Client: The target is a ubiquitin-conjugating enzyme E2 from Giardia intestinalis. The site is a patch of strands and their neighboring loops, faced by a helical minibinder of 64 residues.

Target sequence: MSISRLQSEFKRLQLMPPRYMFVDFDGIDLSEWEICMIGPASSPYEACLFHVHLSIGREYPISPPTITFNSRILHPNISDRGLVCPNLVNKDWTHTMGIQDLMELLQDILLTPRMEKAYLMDICAARLYASDVRALTQEMAKMSS

Starting binder: MSPEAKLLLKLLRLAKEASEAGNQELKDVILRALKKNYGLDIGDISDYTDAELHQIFLDKIRSM

Here is the predicted structure of the unmutated complex.
Amino acid sequence: MSISRLQSEFKRLQLMPPRYMFVDFDGIDLSEWEICMIGPASSPYEACLFHVHLSIGREYPISPPTITFNSRILHPNISDRGLVCPNLVNKDWTHTMGIQDLMELLQDILLTPRMEKAYLMDICAARLYASDVRALTQEMAKMSS
Amino acid sequence: MSPEAKLLLKLLRLAKEASEAGNQELKDVILRALKKNYGLDIGDISDYTDAELHQIFLDKIRSM
Repeated sequence: MSISRLQSEFKRLQLMPPRYMFVDFDGIDLSEWEICMIGPASSPYEACLFHVHLSIGREYPISPPTITFNSRILHPNISDRGLVCPNLVNKDWTHTMGIQDLMELLQDILLTPRMEKAYLMDICAARLYASDVRALTQEMAKMSS
Repeated sequence: MSPEAKLLLKLLRLAKEASEAGNQELKDVILRALKKNYGLDIGDISDYTDAELHQIFLDKIRSM
């Protein structure tokens, strides 16, 4: 695990956070990240506040982090326990990418869920997204109250 | 202070800072999140002093 790389990423994200996320921890244990992410406009997740946990492995950045939503979310690529599909995270991961690239991936899949079978983690959410996105949006609104 | 209270306070501070910096897009995103997730309808955050925003925070955490 490259501590100096993680320290640099943490400092950059504190100073210049993307408009949809900010780090929500003190930066002392850089192997466990807490991030607050805001759902993108024009999606069922618009303005929803998500607590996202990143578990940084010993081989980072060779291997990507494990990403878990600690907030409830109904999404085709995220399991009912909050695990973001590892196949999706690994798909285009390279050792030059970082935490911000992963947060951009999350924004992209919230806007456009990946419906390929290899990326599905919640079949009920996938069916609802494909057939009745208004119902999905209503279920998300109930979870946010 | 609970993690949820810490996050609410952080969001209020970030919205005020974004407004002061002229970053209207970030300010609006945060204000929408505050309304949706906490039921806080701040309106124009520039109308509030830091003391008034802190009182809004205290009133909200008491109701949580």

How do the two meet?

Consultant: All the structures and binding outcomes here come from computation, and none from measurement. Binder helix 1 lies against the target's F22, C36, L49 and H51, while helix 2 runs from the target's R19 and Y20 past I38 to A47 and L49. Each step is compared with the parent sequence, the best design up to that point.

Client: Take the binder edit A33->E, in helix 2. What happens?

Consultant: It is expected to reduce affinity, so A33 stays. Alanine rests against target I38, and with glutamate the binder has no reliable placement. A longer, charged side chain probably fits poorly against this nonpolar spot.

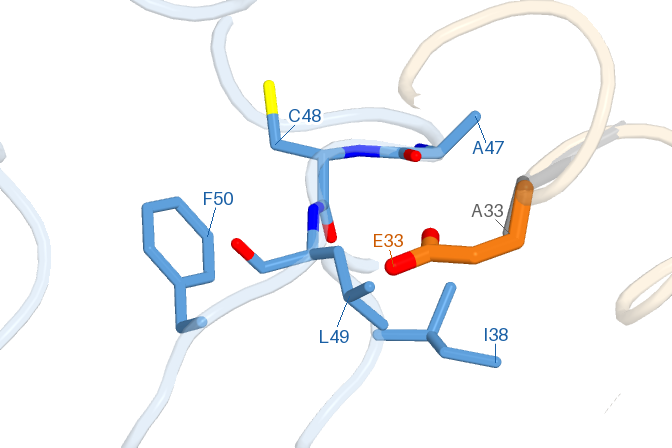
A33->E laid onto the parent's pose near target I38, A47 and L49, with the old side chain gray, the new one orange and target residues blue. Only one of the repeated predictions is pictured each time, with dashes for its possible hydrogen bonds; the text counts only contacts that most of the models share.

Client: What about L7->M in helix 1?

Consultant: Predicted binding is about the same, and the edit is not kept. Leucine touches target F22, C36, L49 and H51. Methionine holds on to only F22 and C36, yet this flexible nonpolar side chain seems an adequate substitute.

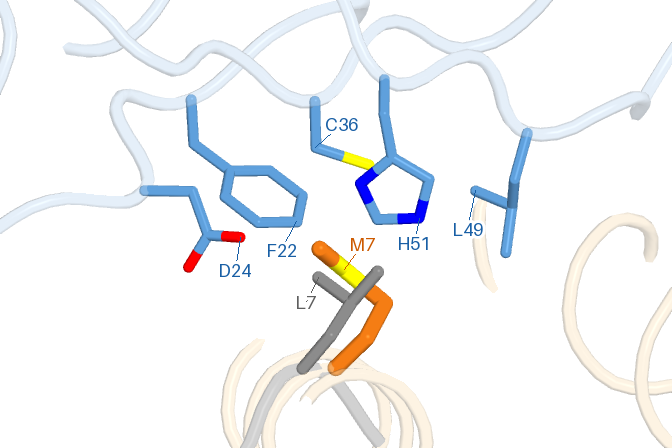
L7->M beside target F22, C36, L49 and H51.

Client: And A33->F?

Consultant: That variant is less likely to bind, by the model, and is set aside. Alanine's contact with target I38 again gives way to an uncertain binding arrangement. Since a nonpolar ring and an acid both fare poorly, size is the likely shared problem.

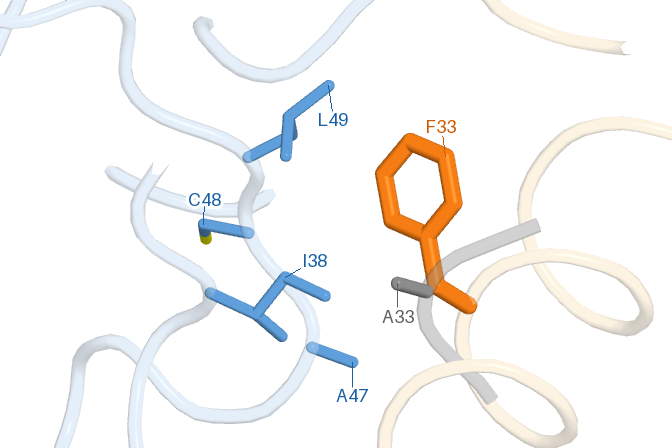
A33->F with target I38, A47, C48 and L49.

Client: How does L11->W fare in helix 1?

Consultant: Expected affinity hardly moves, so L11 remains. Tryptophan keeps leucine's contacts with target F22 and L49 and adds C36 and I38. Elsewhere, binder L26 trades target R19 for Y20, binder A33 gains target A47, and binder K10 comes off target F22. The gains and losses may cancel.

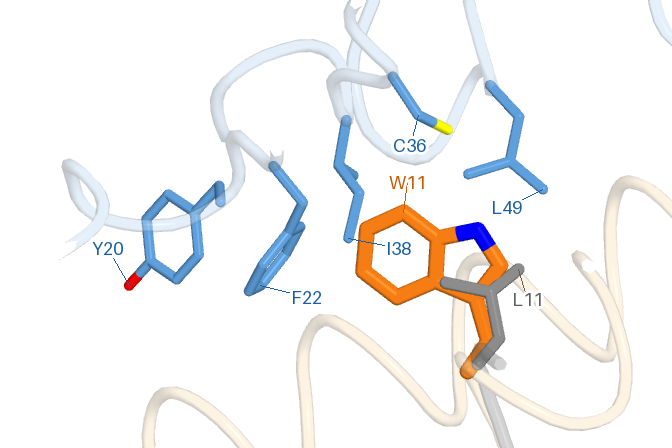
L11->W among target F22, C36, I38 and L49.

Client: What does L26->F do in helix 2?

Consultant: It is expected to enhance affinity and enters the parent sequence. Both side chains lie against R19 in a target loop, so the contacts alone don't explain the gain. An aromatic face may suit arginine's flat, positively charged end better.

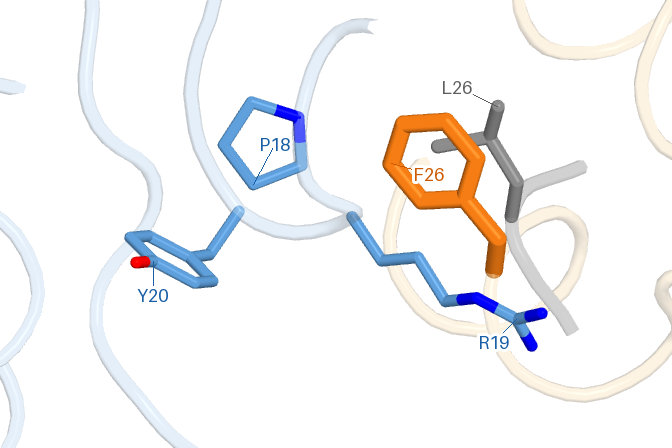
L26->F next to target P18, R19 and Y20.

Client: Further along that helix, K36->W?

Consultant: By the model, binding becomes less likely, and K36 is retained. Lysine hydrogen-bonds to the backbone of target E46 and touches A47 and C48. Tryptophan keeps that packing and reaches target A141 and S144, but loses the hydrogen bond. The added surface apparently does not make up for it.

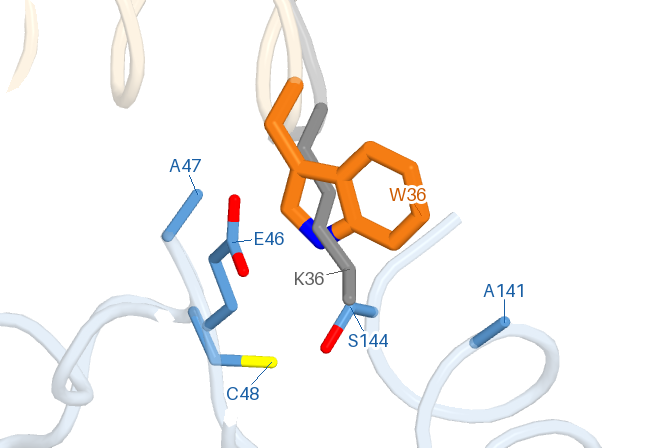
K36->W with target E46, A47, C48, A141 and S144.

Client: And R32->N, also in helix 2?

Consultant: The prediction is essentially unchanged, so the parent sequence stands. Arginine and asparagine both only graze target E46 and A47, which suggests there is little here to lose.

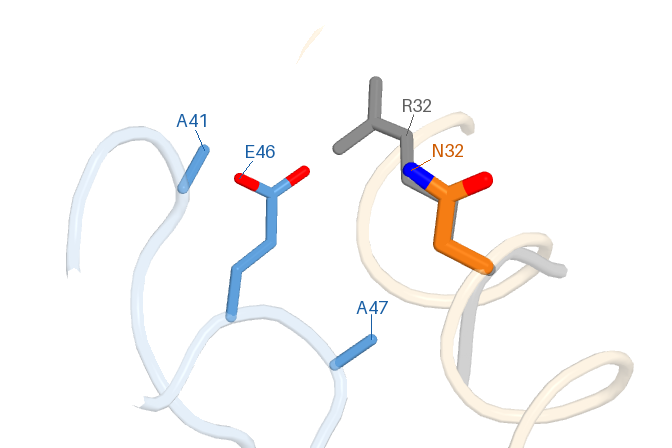
R32->N near target A41, E46 and A47.

Client: What comes of N37->F, toward the end of helix 2?

Consultant: This edit is expected to reduce affinity sharply and is dropped. Asparagine hydrogen-bonds to the backbone of target A47 while resting on L49. With phenylalanine, no dependable pose emerges. The ring cannot make that bond and may also be too bulky.

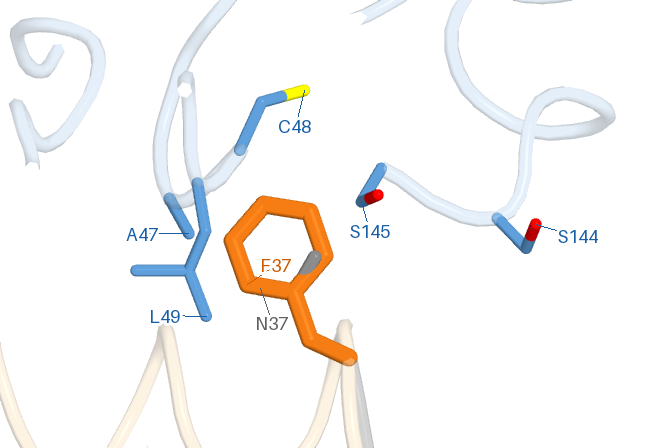
N37->F laid onto the parent's pose beside target A47, C48, L49 and S144.

Client: Back in helix 1, what about L7->R?

Consultant: The binder is more likely to bind, by the model, and R7 is carried forward. In the parent sequence, leucine touches target F22 and C36. Arginine instead forms a salt bridge with target D24 and a hydrogen bond to H51. Its long, charged side chain seems to exploit polar partners that neither leucine nor methionine can pair with.

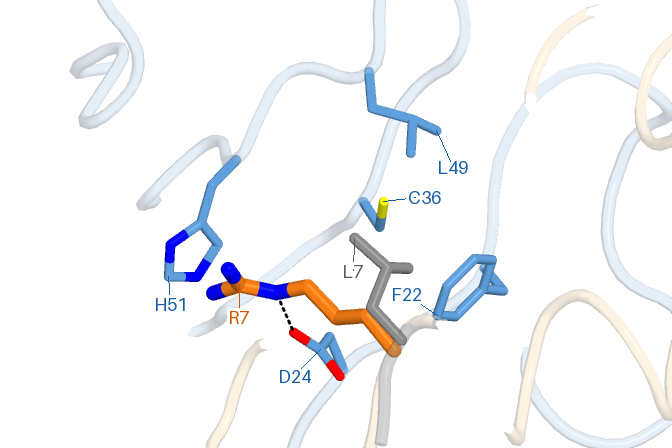
L7->R among target F22, D24, C36 and H51.

Client: And L14->M in the same helix?

Consultant: Predicted affinity stays level, and the edit is not taken up at this step. Either residue sits on target F22. Binder L11, F26 and V29 gain contacts with target I38, Y20 and A41, respectively. However, binder V29 and A33 leave target I38, and binder E25 loses its salt bridge to target R19.

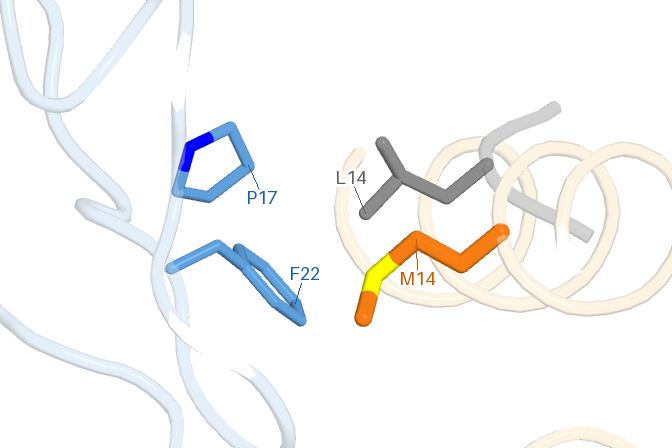
L14->M beside target P17 and F22.

Client: What if F26->L restores the leucine?

Consultant: The reversal is expected to reduce affinity, so F26 stays. Target R19 is the partner either way. This agrees with the earlier step and supports the idea that the ring suits that arginine.

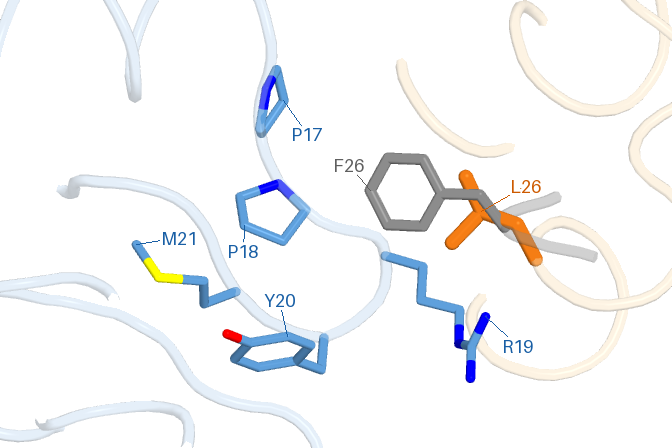
F26->L against the target stretch from P17 to M21.

Client: How about R32->K?

Consultant: By the model, it is about as likely to bind, and R32 remains. Lysine makes a salt bridge with target E46, which arginine only brushes in this parent. An ion pair at the rim may be worth little, because water competes for both charges.

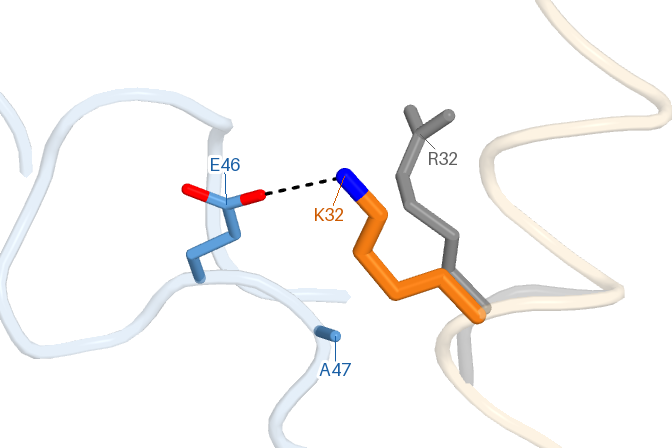
R32->K near target E46 and A47.

Client: What does N23->D do, in the binder loop between helices 1 and 2?

Consultant: It is expected to enhance affinity, and D23 joins the parent sequence. Asparagine scarcely reaches target R19, whereas the similarly sized aspartate forms a salt bridge with it, a plausible source of the gain. Binder L11, E25 and F26 also pick up target I38, A41 and Y20, respectively. Meanwhile, binder R7 loses its hydrogen bond to target H51, and binder V29 and A33 move off target I38.

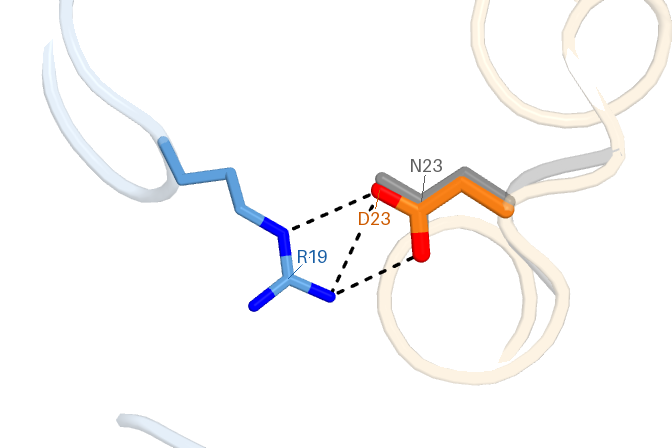
N23->D beside target R19, with the old binder laid onto the new pose.

Client: Suppose R7->M, V29->I and N37->L come together?

Consultant: The combination is less likely to bind, by the model, and none of it is kept. M7 gives up the salt bridge to target D24. I29, in helix 2, adds target E46 and A47 to valine's contacts with Y20 and A41. L37 stays on target L49 but cannot hydrogen-bond to the A47 backbone, and binder L11 loses target F22, I38 and L49. The missing polar bonds are reasonable suspects, but no single edit can be blamed.

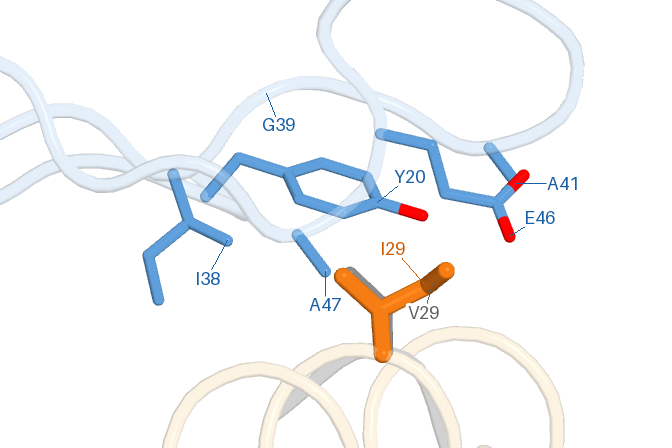
V29->I among target Y20, I38, A41, E46 and A47.

Client: And D23->Y?

Consultant: A large reduction in affinity is expected, so D23 stays. Tyrosine lies against target R19 without aspartate's salt bridge. Binder E25 also loses its own bridge to R19 and its contact with target A41, while binder L11 leaves target I38. Aspartate outranks both neutral residues tried here, which points to charge as the useful feature.

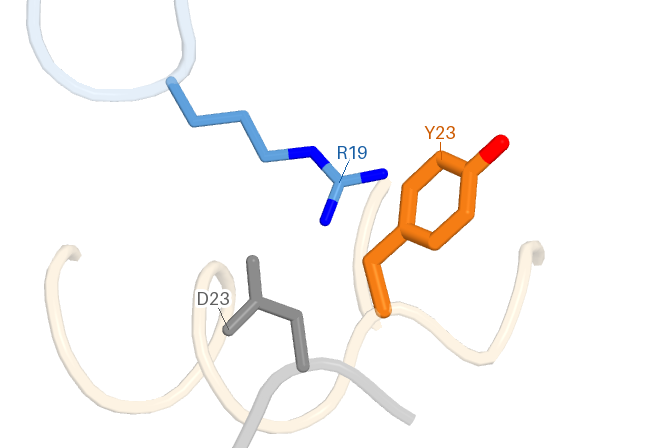
D23->Y next to target R19.

Client: What about F26->K, N37->R and L53->R in one step?

Consultant: Together they make binding less likely, by the model, and the parent sequence is unchanged. K26 still touches target R19 and Y20 and adds a hydrogen bond to the R19 backbone, though it brings like charges close. R37 keeps target L49 but loses the bond to the A47 backbone, and binder Y38 slips off L49. Binder position 53, in helix 3, has no consistent target contact with either residue. The individual effects cannot be separated.

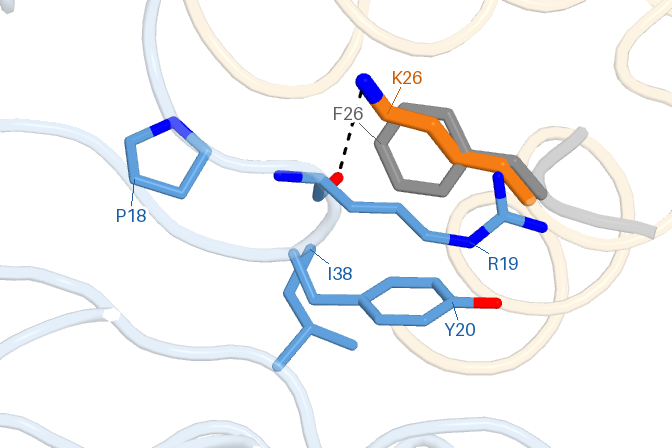
F26->K with target P18, R19, Y20 and I38.

Client: How does L14->I compare?

Consultant: No real change in affinity is expected, and it is not adopted. Both isomers rest on target F22, so moving the branch point seems to matter little.

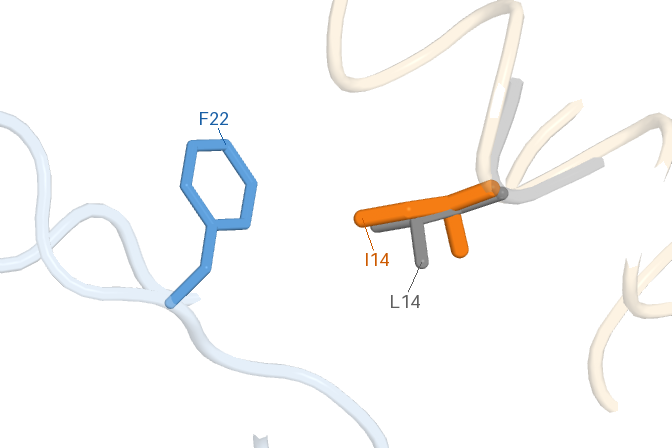
L14->I beside target F22.

Client: And A33->L?

Consultant: The model makes this variant far less likely to bind, so alanine stays. In this parent, A33 touches target A47. Leucine also reaches target I38 and L49, but binder L11 loses those same residues, and binder E25 loses its salt bridge to target R19. As with glutamate and phenylalanine, the extra bulk probably keeps the helices from seating properly.

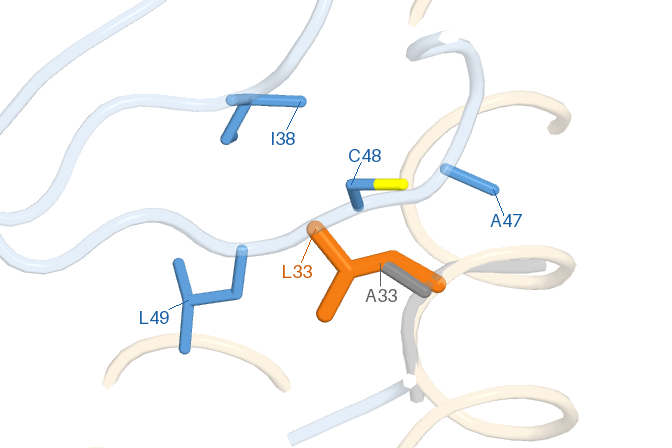
A33->L among target I38, A47, C48 and L49.

Client: What happens with L14->M, F26->L and I30->V together?

Consultant: The set is expected to enhance affinity, and all three are kept. M14 extends from target F22 to Y20 and M21. L26 retains phenylalanine's contacts with target R19 and Y20. V30, in helix 2, settles on target I38, which isoleucine only skimmed. Binder K10 gains a hydrogen bond to the backbone of target V23, and binder E25 gains one to target Y20.

Alone, in earlier parents, L14->M is neutral and F26->L unfavorable. The smaller valine may let the others fit differently, but I30->V is never tried alone, so the credit belongs to the combination.

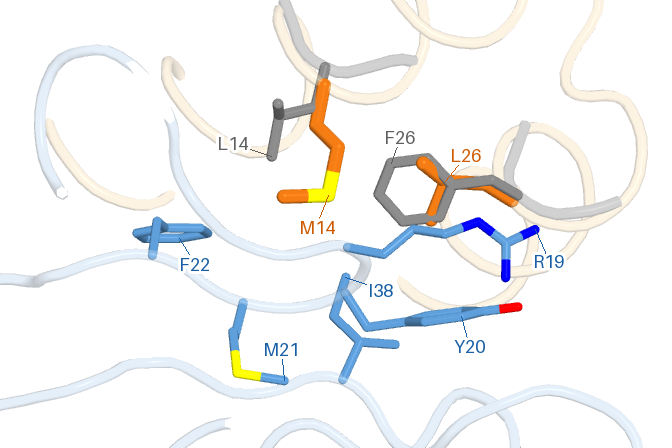
L14->M and F26->L with target R19, Y20, M21, F22 and I38.

Client: Which design comes out best overall?

Consultant: The one from that step, which is far more likely to bind than the start, by the model, and has a confidently predicted interface. It differs from the start by L7->R, L14->M, N23->D and I30->V.

Best sequence: MSPEAKRLLKLLRMAKEASEAGDQELKDVVLRALKKNYGLDIGDISDYTDAELHQIFLDKIRSM

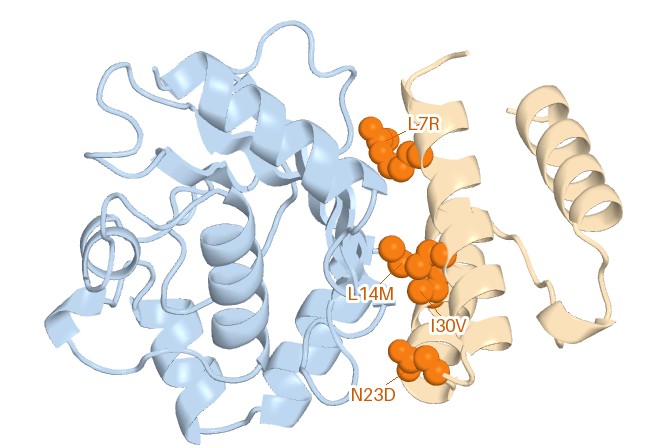
The whole final complex, with the target pale blue, the binder pale orange and the side chains that differ from the start as orange spheres.

Client: So what does this target want from a binder?

Consultant: The predictions favor a nonpolar center with matched charges around it. Binder L11, M14, V29, V30 and Y38 cover target Y20, F22, I38 and L49, and a bigger side chain at position 11 brings no benefit. At the edges, the predictions favor arginine at binder position 7 for target D24, and aspartate at 23, alongside E25, for target R19. Binder position 26 suits a hydrophobic residue: phenylalanine wins as a single edit, though the best combination has leucine. Position 32 tolerates the polar replacements tried.

They also favor keeping a small alanine at binder position 33, lysine rather than tryptophan at 36, and asparagine at 37 for its bond to the target's A47 backbone. The things to avoid are bulk at 33, loss of the negative charge at 23, and trading a hydrogen bond to the target's backbone for more nonpolar surface.